# A nanobody against the edge of a TraW strand

An isoleucine on a β-strand marks the center of this site on TraW, a type-F conjugative transfer system protein from Arsenophonus. Its backbone offers hydrogen bonds to a nanobody (VHH), while its side chain offers a nonpolar surface. All complexes described here are computer models, and the binding outcomes drawn from them are predictions, not measurements.

Target sequence: MSPFDITPFNETLYFIDGDDEKQLAWVVAQKPTTATNKIILVNGNIKTTAETLNQRIYFDQGGVLVNRFGIEKLPSVVDEMPNQPLLRITEVAVQ

Starting nanobody: DVQLQASGGGSVQAGGSLRLSCVASQNISFMYSVGWYRQVPGSQRERVALIRYLLLRIAGSVEGRFTISRDNAKNSIYLQMNNLKPEDSAVYYCRAEFGRVYWGQGTQVTVSS

In silico complex, binder last:
Amino acid sequence: MSPFDITPFNETLYFIDGDDEKQLAWVVAQKPTTATNKIILVNGNIKTTAETLNQRIYFDQGGVLVNRFGIEKLPSVVDEMPNQPLLRITEVAVQ
Amino acid sequence: DVQLQASGGGSVQAGGSLRLSCVASQNISFMYSVGWYRQVPGSQRERVALIRYLLLRIAGSVEGRFTISRDNAKNSIYLQMNNLKPEDSAVYYCRAEFGRVYWGQGTQVTVSS
Repeated sequence: MSPFDITPFNETLYFIDGDDEKQLAWVVAQKPTTATNKIILVNGNIKTTAETLNQRIYFDQGGVLVNRFGIEKLPSVVDEMPNQPLLRITEVAVQ
Repeated sequence: DVQLQASGGGSVQAGGSLRLSCVASQNISFMYSVGWYRQVPGSQRERVALIRYLLLRIAGSVEGRFTISRDNAKNSIYLQMNNLKPEDSAVYYCRAEFGRVYWGQGTQVTVSS
């Protein structure tokens, strides 16, 4: 996977802390149901999260993607802005 | 030095819209960071929307409702605020950065239920 590989950016990336139950509940509520929706753990248990979501889970080894996208808060959603050549980072506050 | 003047605040009922404007005293086409922050009394100023280079950081609480834009010809930065909620009530500050960070003085937004 290469998130800077292409313009346009045709994926939606969900960055979460897998050890935070509120973030797990939040990402489940987003219903990520397609191959273009990827869940990326900054921390946490890949197997447990994959079972919860019934979906492939990725782990950000060494913080490479966090650094590349400049992720400052979790959860964050990364996708492309409609109609503009901008990557959008949506910083979510979970309860 | 660059001066930023924010305007467009006011009182609106929930569900309403407002458009904030921030006019710069100089050409802002080279500002690599432009954005809007807001502050509720007793809290820290929080980022609402910020464009830096090709990245837009936006608060999830406003995504889908607020849109940041810039018009370099008018030296202006805008925040279109739709479907406003009482929790959006705050003083809104525009921010721009080129070597230094510049802040506008703020414009009050009050959303009544």

Numbering is sequential along each chain and follows no antibody scheme. The binder's CDR2 loop lies alongside the target strand, with L54, L56, I58 and framework residue G60 forming backbone hydrogen bonds to target L87, I89 and E91. The framework also supplies salt bridges, from R47 to target E72 and E91 and from E63 to target R88.

Each mutant is built from, and compared with, the best nanobody so far, called the working design.

## Along the CDR2 strand

The first replacement, I51→M, alters a CDR2 residue that only grazes target L86. The predicted verdict is neutral for binding, and the working design keeps I51. Methionine finds no lasting contact, which suggests that this position contributes little directly.

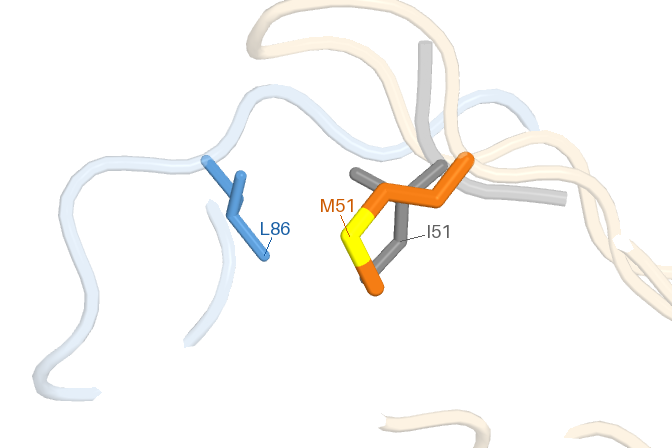
I51→M is shown near target L86, with the old side chain in gray, the new one in orange and the target in blue. Each close-up shows one of several predicted models, with close polar atoms joined by dashes; a bond that most other predictions lack is treated as absent in the text.

I58→Y changes a residue that rests against target R88 and T90 and bonds through its backbone to I89 and E91. If this replacement is made, the nanobody is predicted to bind far worse. The model yields no reliable placement for the mutant. The aromatic ring may be too bulky to let the backbones pair.

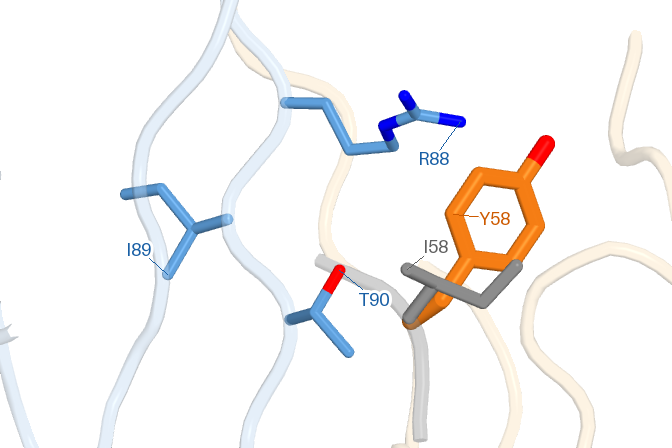
I58→Y is shown with target R88, I89 and T90.

In L56→T, the original leucine touches target M81 and pairs with the backbone of L87 and I89. The expectation is that threonine greatly weakens binding. No dependable binding geometry emerges. Threonine generally suits strands, so a plausible cause is that its short, polar side chain cannot replace leucine against target M81.

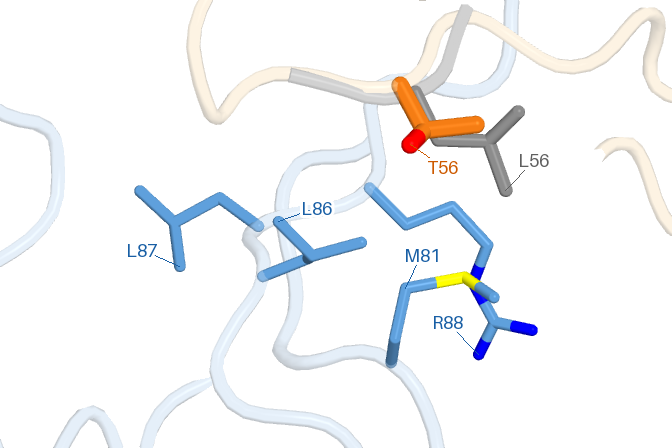
L56→T appears beside target M81, L86, L87 and R88.

R57→I replaces an arginine that forms a salt bridge with target E72, hydrogen-bonds to the backbone of G70, and lies against E72, I89 and E91. With isoleucine, the nanobody is expected to bind much more tightly, and this mutant becomes the working design.

Binder I57 nestles against target G70, I89 and E91. Binder R47 now bonds to the G70 backbone and presses against E72, and binder E46 gains a salt bridge to target K73, although I58 loses its contact with target R88. Isoleucine probably suits the nonpolar surface around target I89 while leaving the neighboring polar groups to the framework.

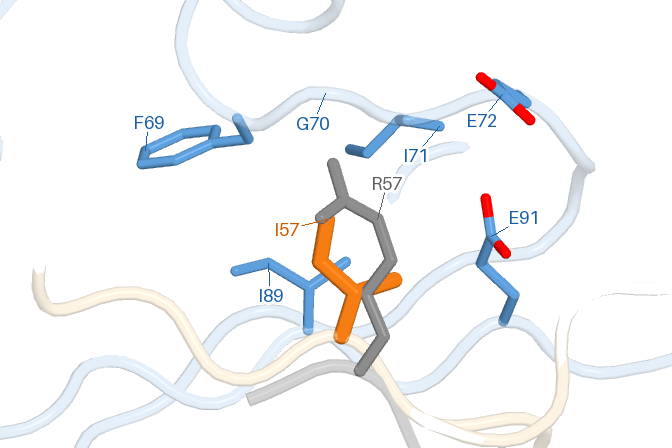
R57→I is shown among target F69, G70, I71, E72, I89 and E91.

## CDR1 and the near end of the strand

Y32→K/Y53→G replaces tyrosines in CDR1 and CDR2, neither of which holds a persistent contact with the target. Swapping in the pair gives a stronger predicted binder, and both replacements enter the working design. K32 still makes no stable contact, and G53 merely brushes target L86. These contacts do not explain the gain, and neither replacement can be credited alone.

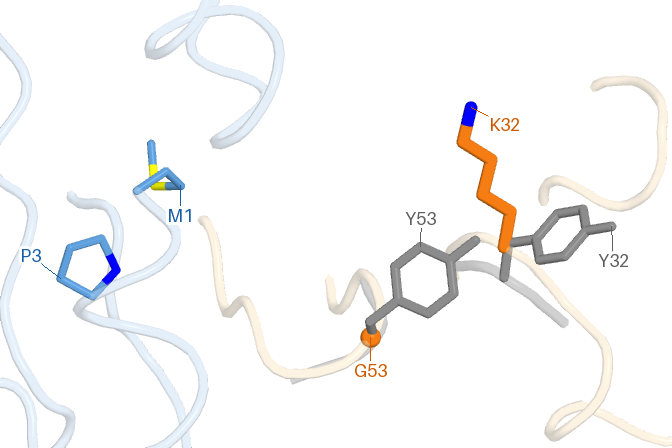
Y32→K/Y53→G is shown with target M1 and P3.

L54→I alters a leucine that leans on target L86 and bonds to the backbone of L87. The change is computed to be roughly neutral for binding, so L54 stays. Isoleucine retains the backbone bond but gives up the L86 contact, which therefore seems dispensable.

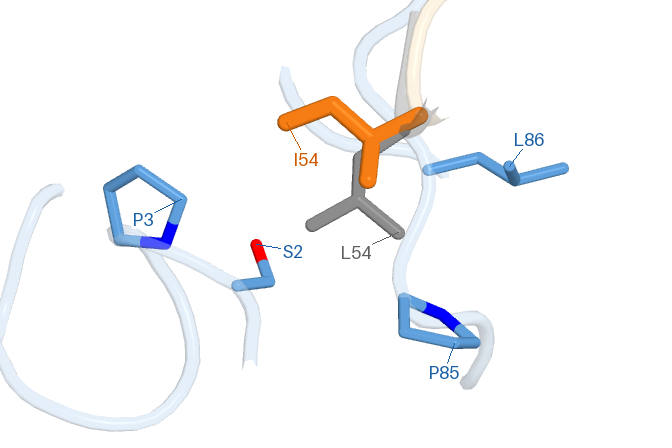
L54→I appears near target S2, P3, P85 and L86.

L55→P changes a leucine that, in the working design, sits against target F69, L87 and I89. If proline takes its place, predicted binding is far worse. Proline only skims these residues. Binder R47 and I57 lose contact with target G70, and R47 lies less closely against E72, while binder R52 engages G70 and E72 and I58 regains target R88. The likely cost is lost hydrophobic burial, perhaps with distortion of the strand.

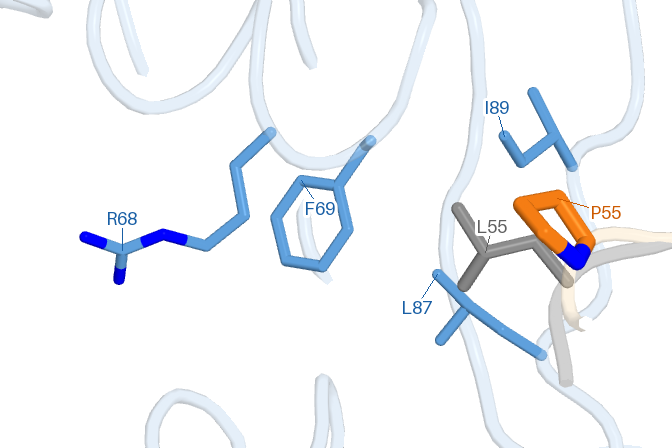
L55→P is shown with target R68, F69, L87 and I89.

L56→P returns to the leucine that contacts target M81 and pairs with L87 and I89. The prediction is that this replacement severely weakens binding, and the mutant cannot be placed on the target with confidence. Proline lacks the amide hydrogen needed to donate a backbone hydrogen bond, so it probably interrupts the pairing.

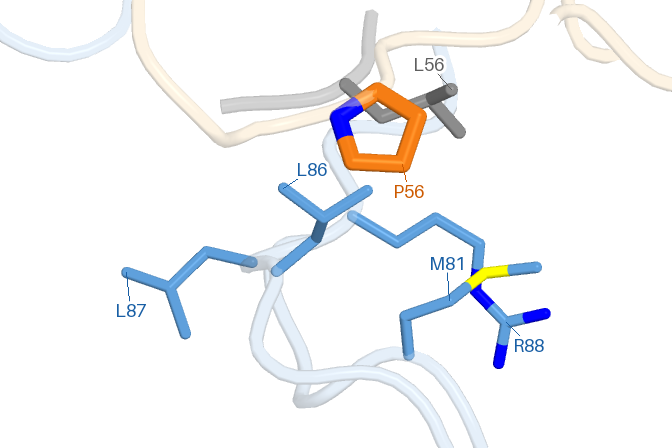
L56→P is overlaid on the working design's pose beside target M81, L86, L87 and R88.

L54→V shortens the side chain that meets target L86, at a position paired with L87. With valine, the nanobody is expected to bind about as tightly, and the working design is unchanged. Like isoleucine, valine keeps only the backbone bond, reinforcing the inference that the main chain matters most here.

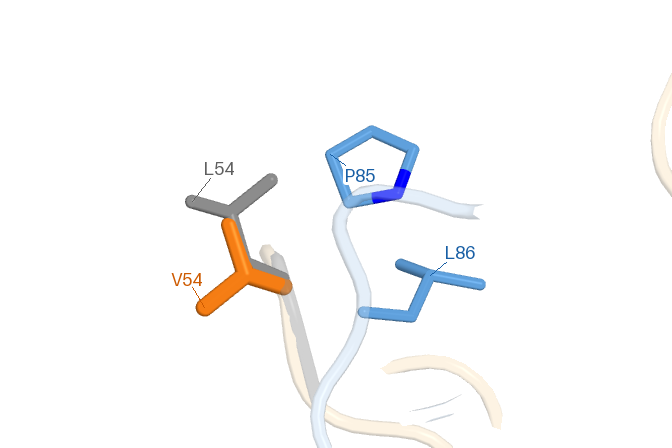
L54→V appears next to target P85 and L86.

## The center of the strand and its neighbors

I57→Q puts an amide where isoleucine meets target G70, I89 and E91. Swapping in glutamine leaves a far weaker predicted binder. Q57 still touches I89 and hydrogen-bonds to the G70 backbone, but binder R47 loses its own bond to G70 and its close fit against E72. Binder I58 regains target R88. Glutamine, like the original arginine, may compete with R47 while providing a poorer nonpolar fit.

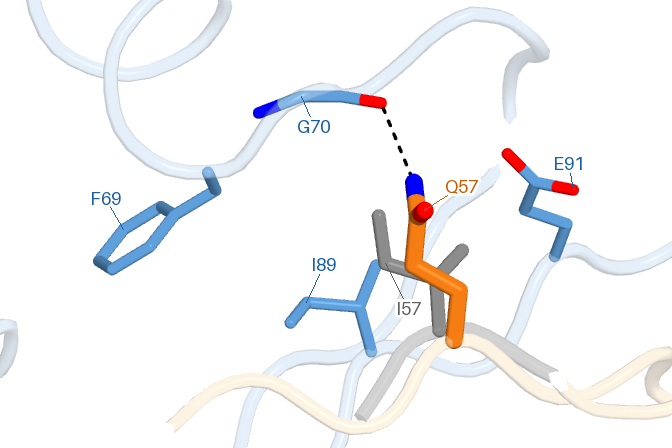
I57→Q is shown with target F69, G70, I89 and E91.

L56→M again varies the residue that lies against target M81 and bonds to L87 and I89. The modeled effect on binding is about neutral, and L56 is retained. Methionine preserves those interactions and also reaches target R88. Together with threonine and proline, it suggests that this position needs both a sizable hydrophobic side chain and a free backbone amide.

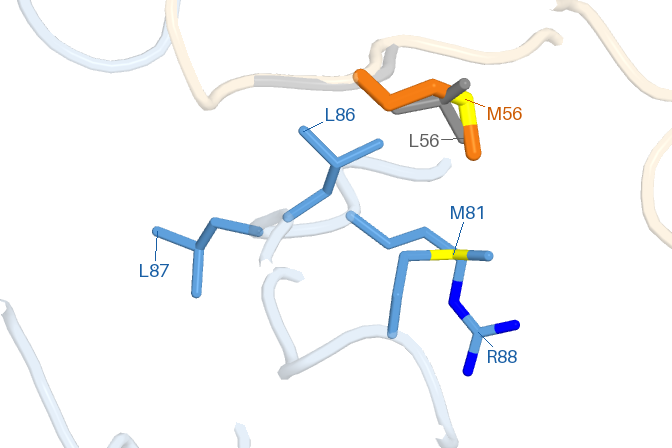
L56→M appears among target M81, L86, L87 and R88.

L54→I/I57→P alters both the leucine beside target L86 and L87 and the isoleucine against G70, I89 and E91. If both replacements are made, the nanobody is predicted to bind far worse. No trustworthy arrangement of the complex results. Because L54→I alone is neutral, proline is the likelier cause, perhaps by bending the middle of the paired strand.

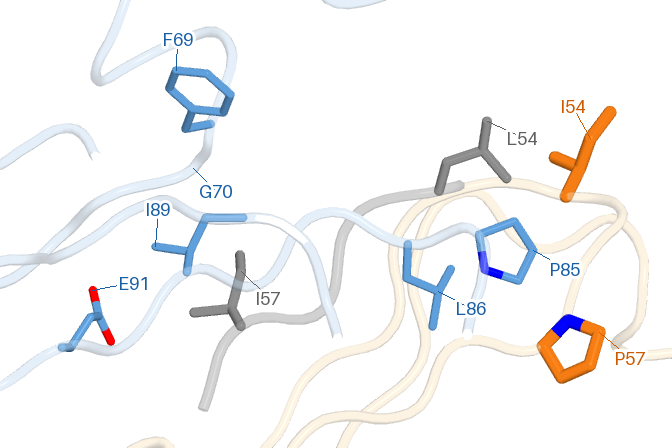
L54→I/I57→P is overlaid on the working design's pose with target F69, G70, P85, L86, I89 and E91.

I57→S places a small polar residue where isoleucine contacts target G70, I89 and E91. The expectation is that serine weakens binding. It makes only glancing contact with target F69 and I89, while binder I58 regains R88. Lost packing probably explains the decline. Binder R47 keeps its interactions, which may be why serine costs less than glutamine.

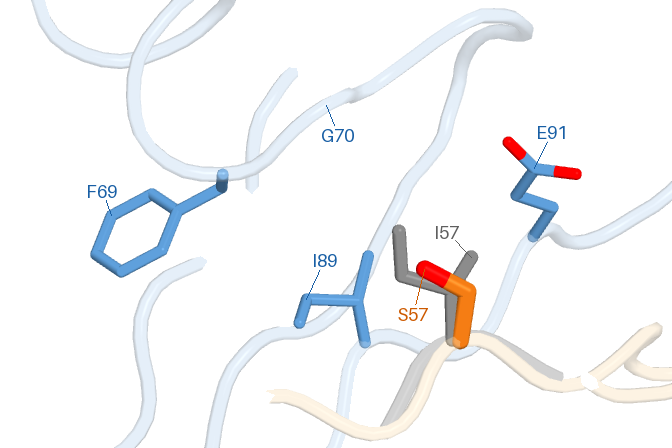
I57→S is shown beside target F69, G70, I89 and E91.

L54→I/I57→S combines replacements of the leucine at target L86 and L87 and the isoleucine at G70, I89 and E91. With this pair, the nanobody is expected to bind less tightly. I54 keeps its backbone bond, S57 lightly brushes target F69, G70 and I89, and I58 again meets target R88. The result resembles that of serine alone, pointing to position 57 as the cause.

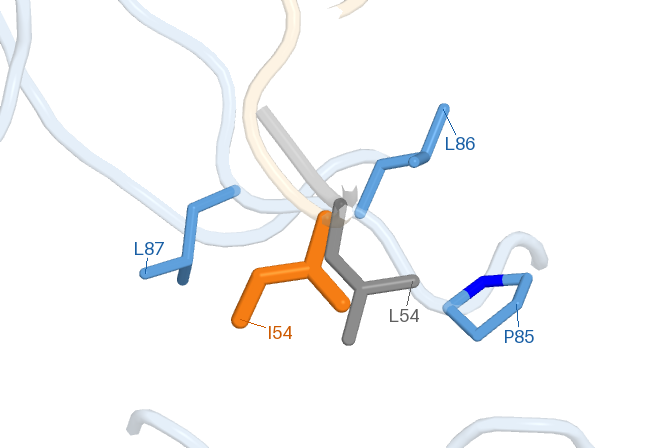
The L54→I replacement of this pair is shown with target P85, L86 and L87.

L55→M/I57→F changes the leucine against target F69, L87 and I89 and the isoleucine against G70, I89 and E91. Swapping in both leaves a much weaker predicted binder. M55 retains target F69 and I89 but loses L87, F57 retains G70 and I89 but loses E91, and I58 regains R88. Both new side chains are hydrophobic, so shape appears to matter, although their separate effects are unknown.

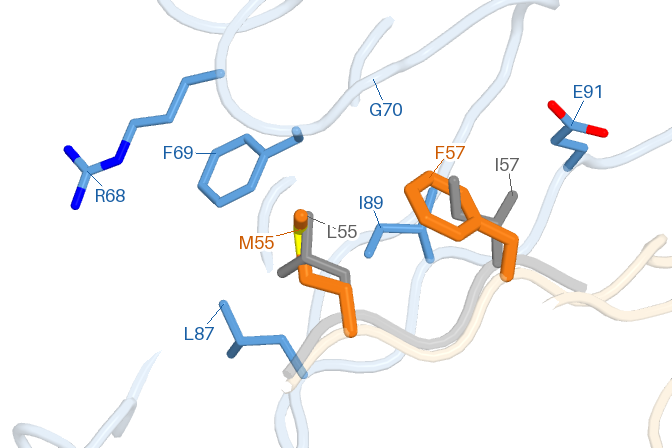
L55→M/I57→F appears with target R68, F69, G70, L87, I89 and E91.

I57→V trims one carbon from the side chain touching target G70, I89 and E91. The predicted verdict is destabilizing for binding. Valine holds I89 and E91 but no longer reaches G70, while binder I58 regains target R88. Since valine is also β-branched, isoleucine's extra reach probably accounts for the difference.

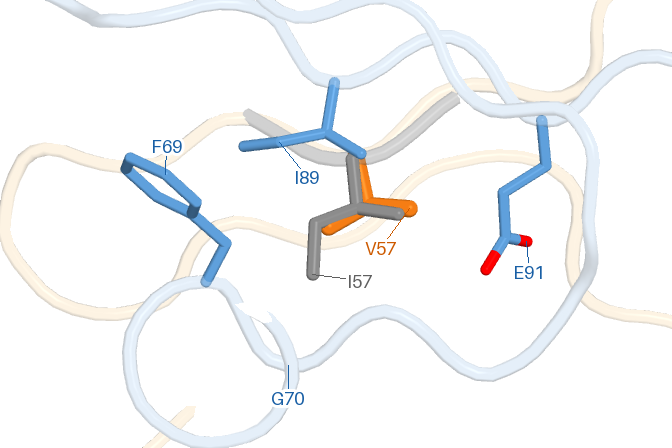
I57→V is shown with target F69, G70, I89 and E91.

## The whole interface

The best design of the series carries Y32→K/Y53→G/R57→I. Its interface is modeled with confidence, and it is predicted to bind far better than the starting nanobody.

Final nanobody: DVQLQASGGGSVQAGGSLRLSCVASQNISFMKSVGWYRQVPGSQRERVALIRGLLLIIAGSVEGRFTISRDNAKNSIYLQMNNLKPEDSAVYYCRAEFGRVYWGQGTQVTVSS

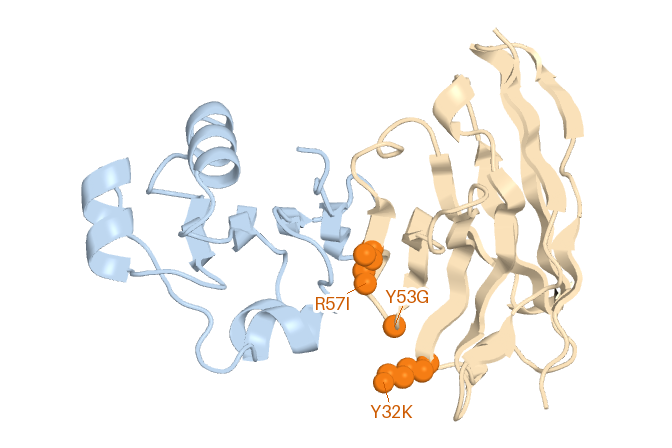
The final complex shows the target in pale blue and the binder in pale orange, with side chains that differ from the start as orange spheres.

The predictions favor a binder that pairs its backbone with target L87, I89 and E91 through positions 54, 56, 58 and 60. Along this strand, they favor leucine at 55 against target F69, L87 and I89, leucine or methionine at 56 against M81, isoleucine at 57 against G70, I89 and E91, and isoleucine at 58 against T90. Position 54 accepts leucine, isoleucine or valine, and K32 with G53 is favored as a pair, for unclear reasons. Binder E46, R47 and E63 flank the strand with salt bridges, though no mutant tests their importance.

The models disfavor proline at 55 through 57, threonine at 56, tyrosine at 58, and M55 combined with F57. At position 57, they count against both shorter side chains and long polar ones, even those that make a hydrogen bond of their own.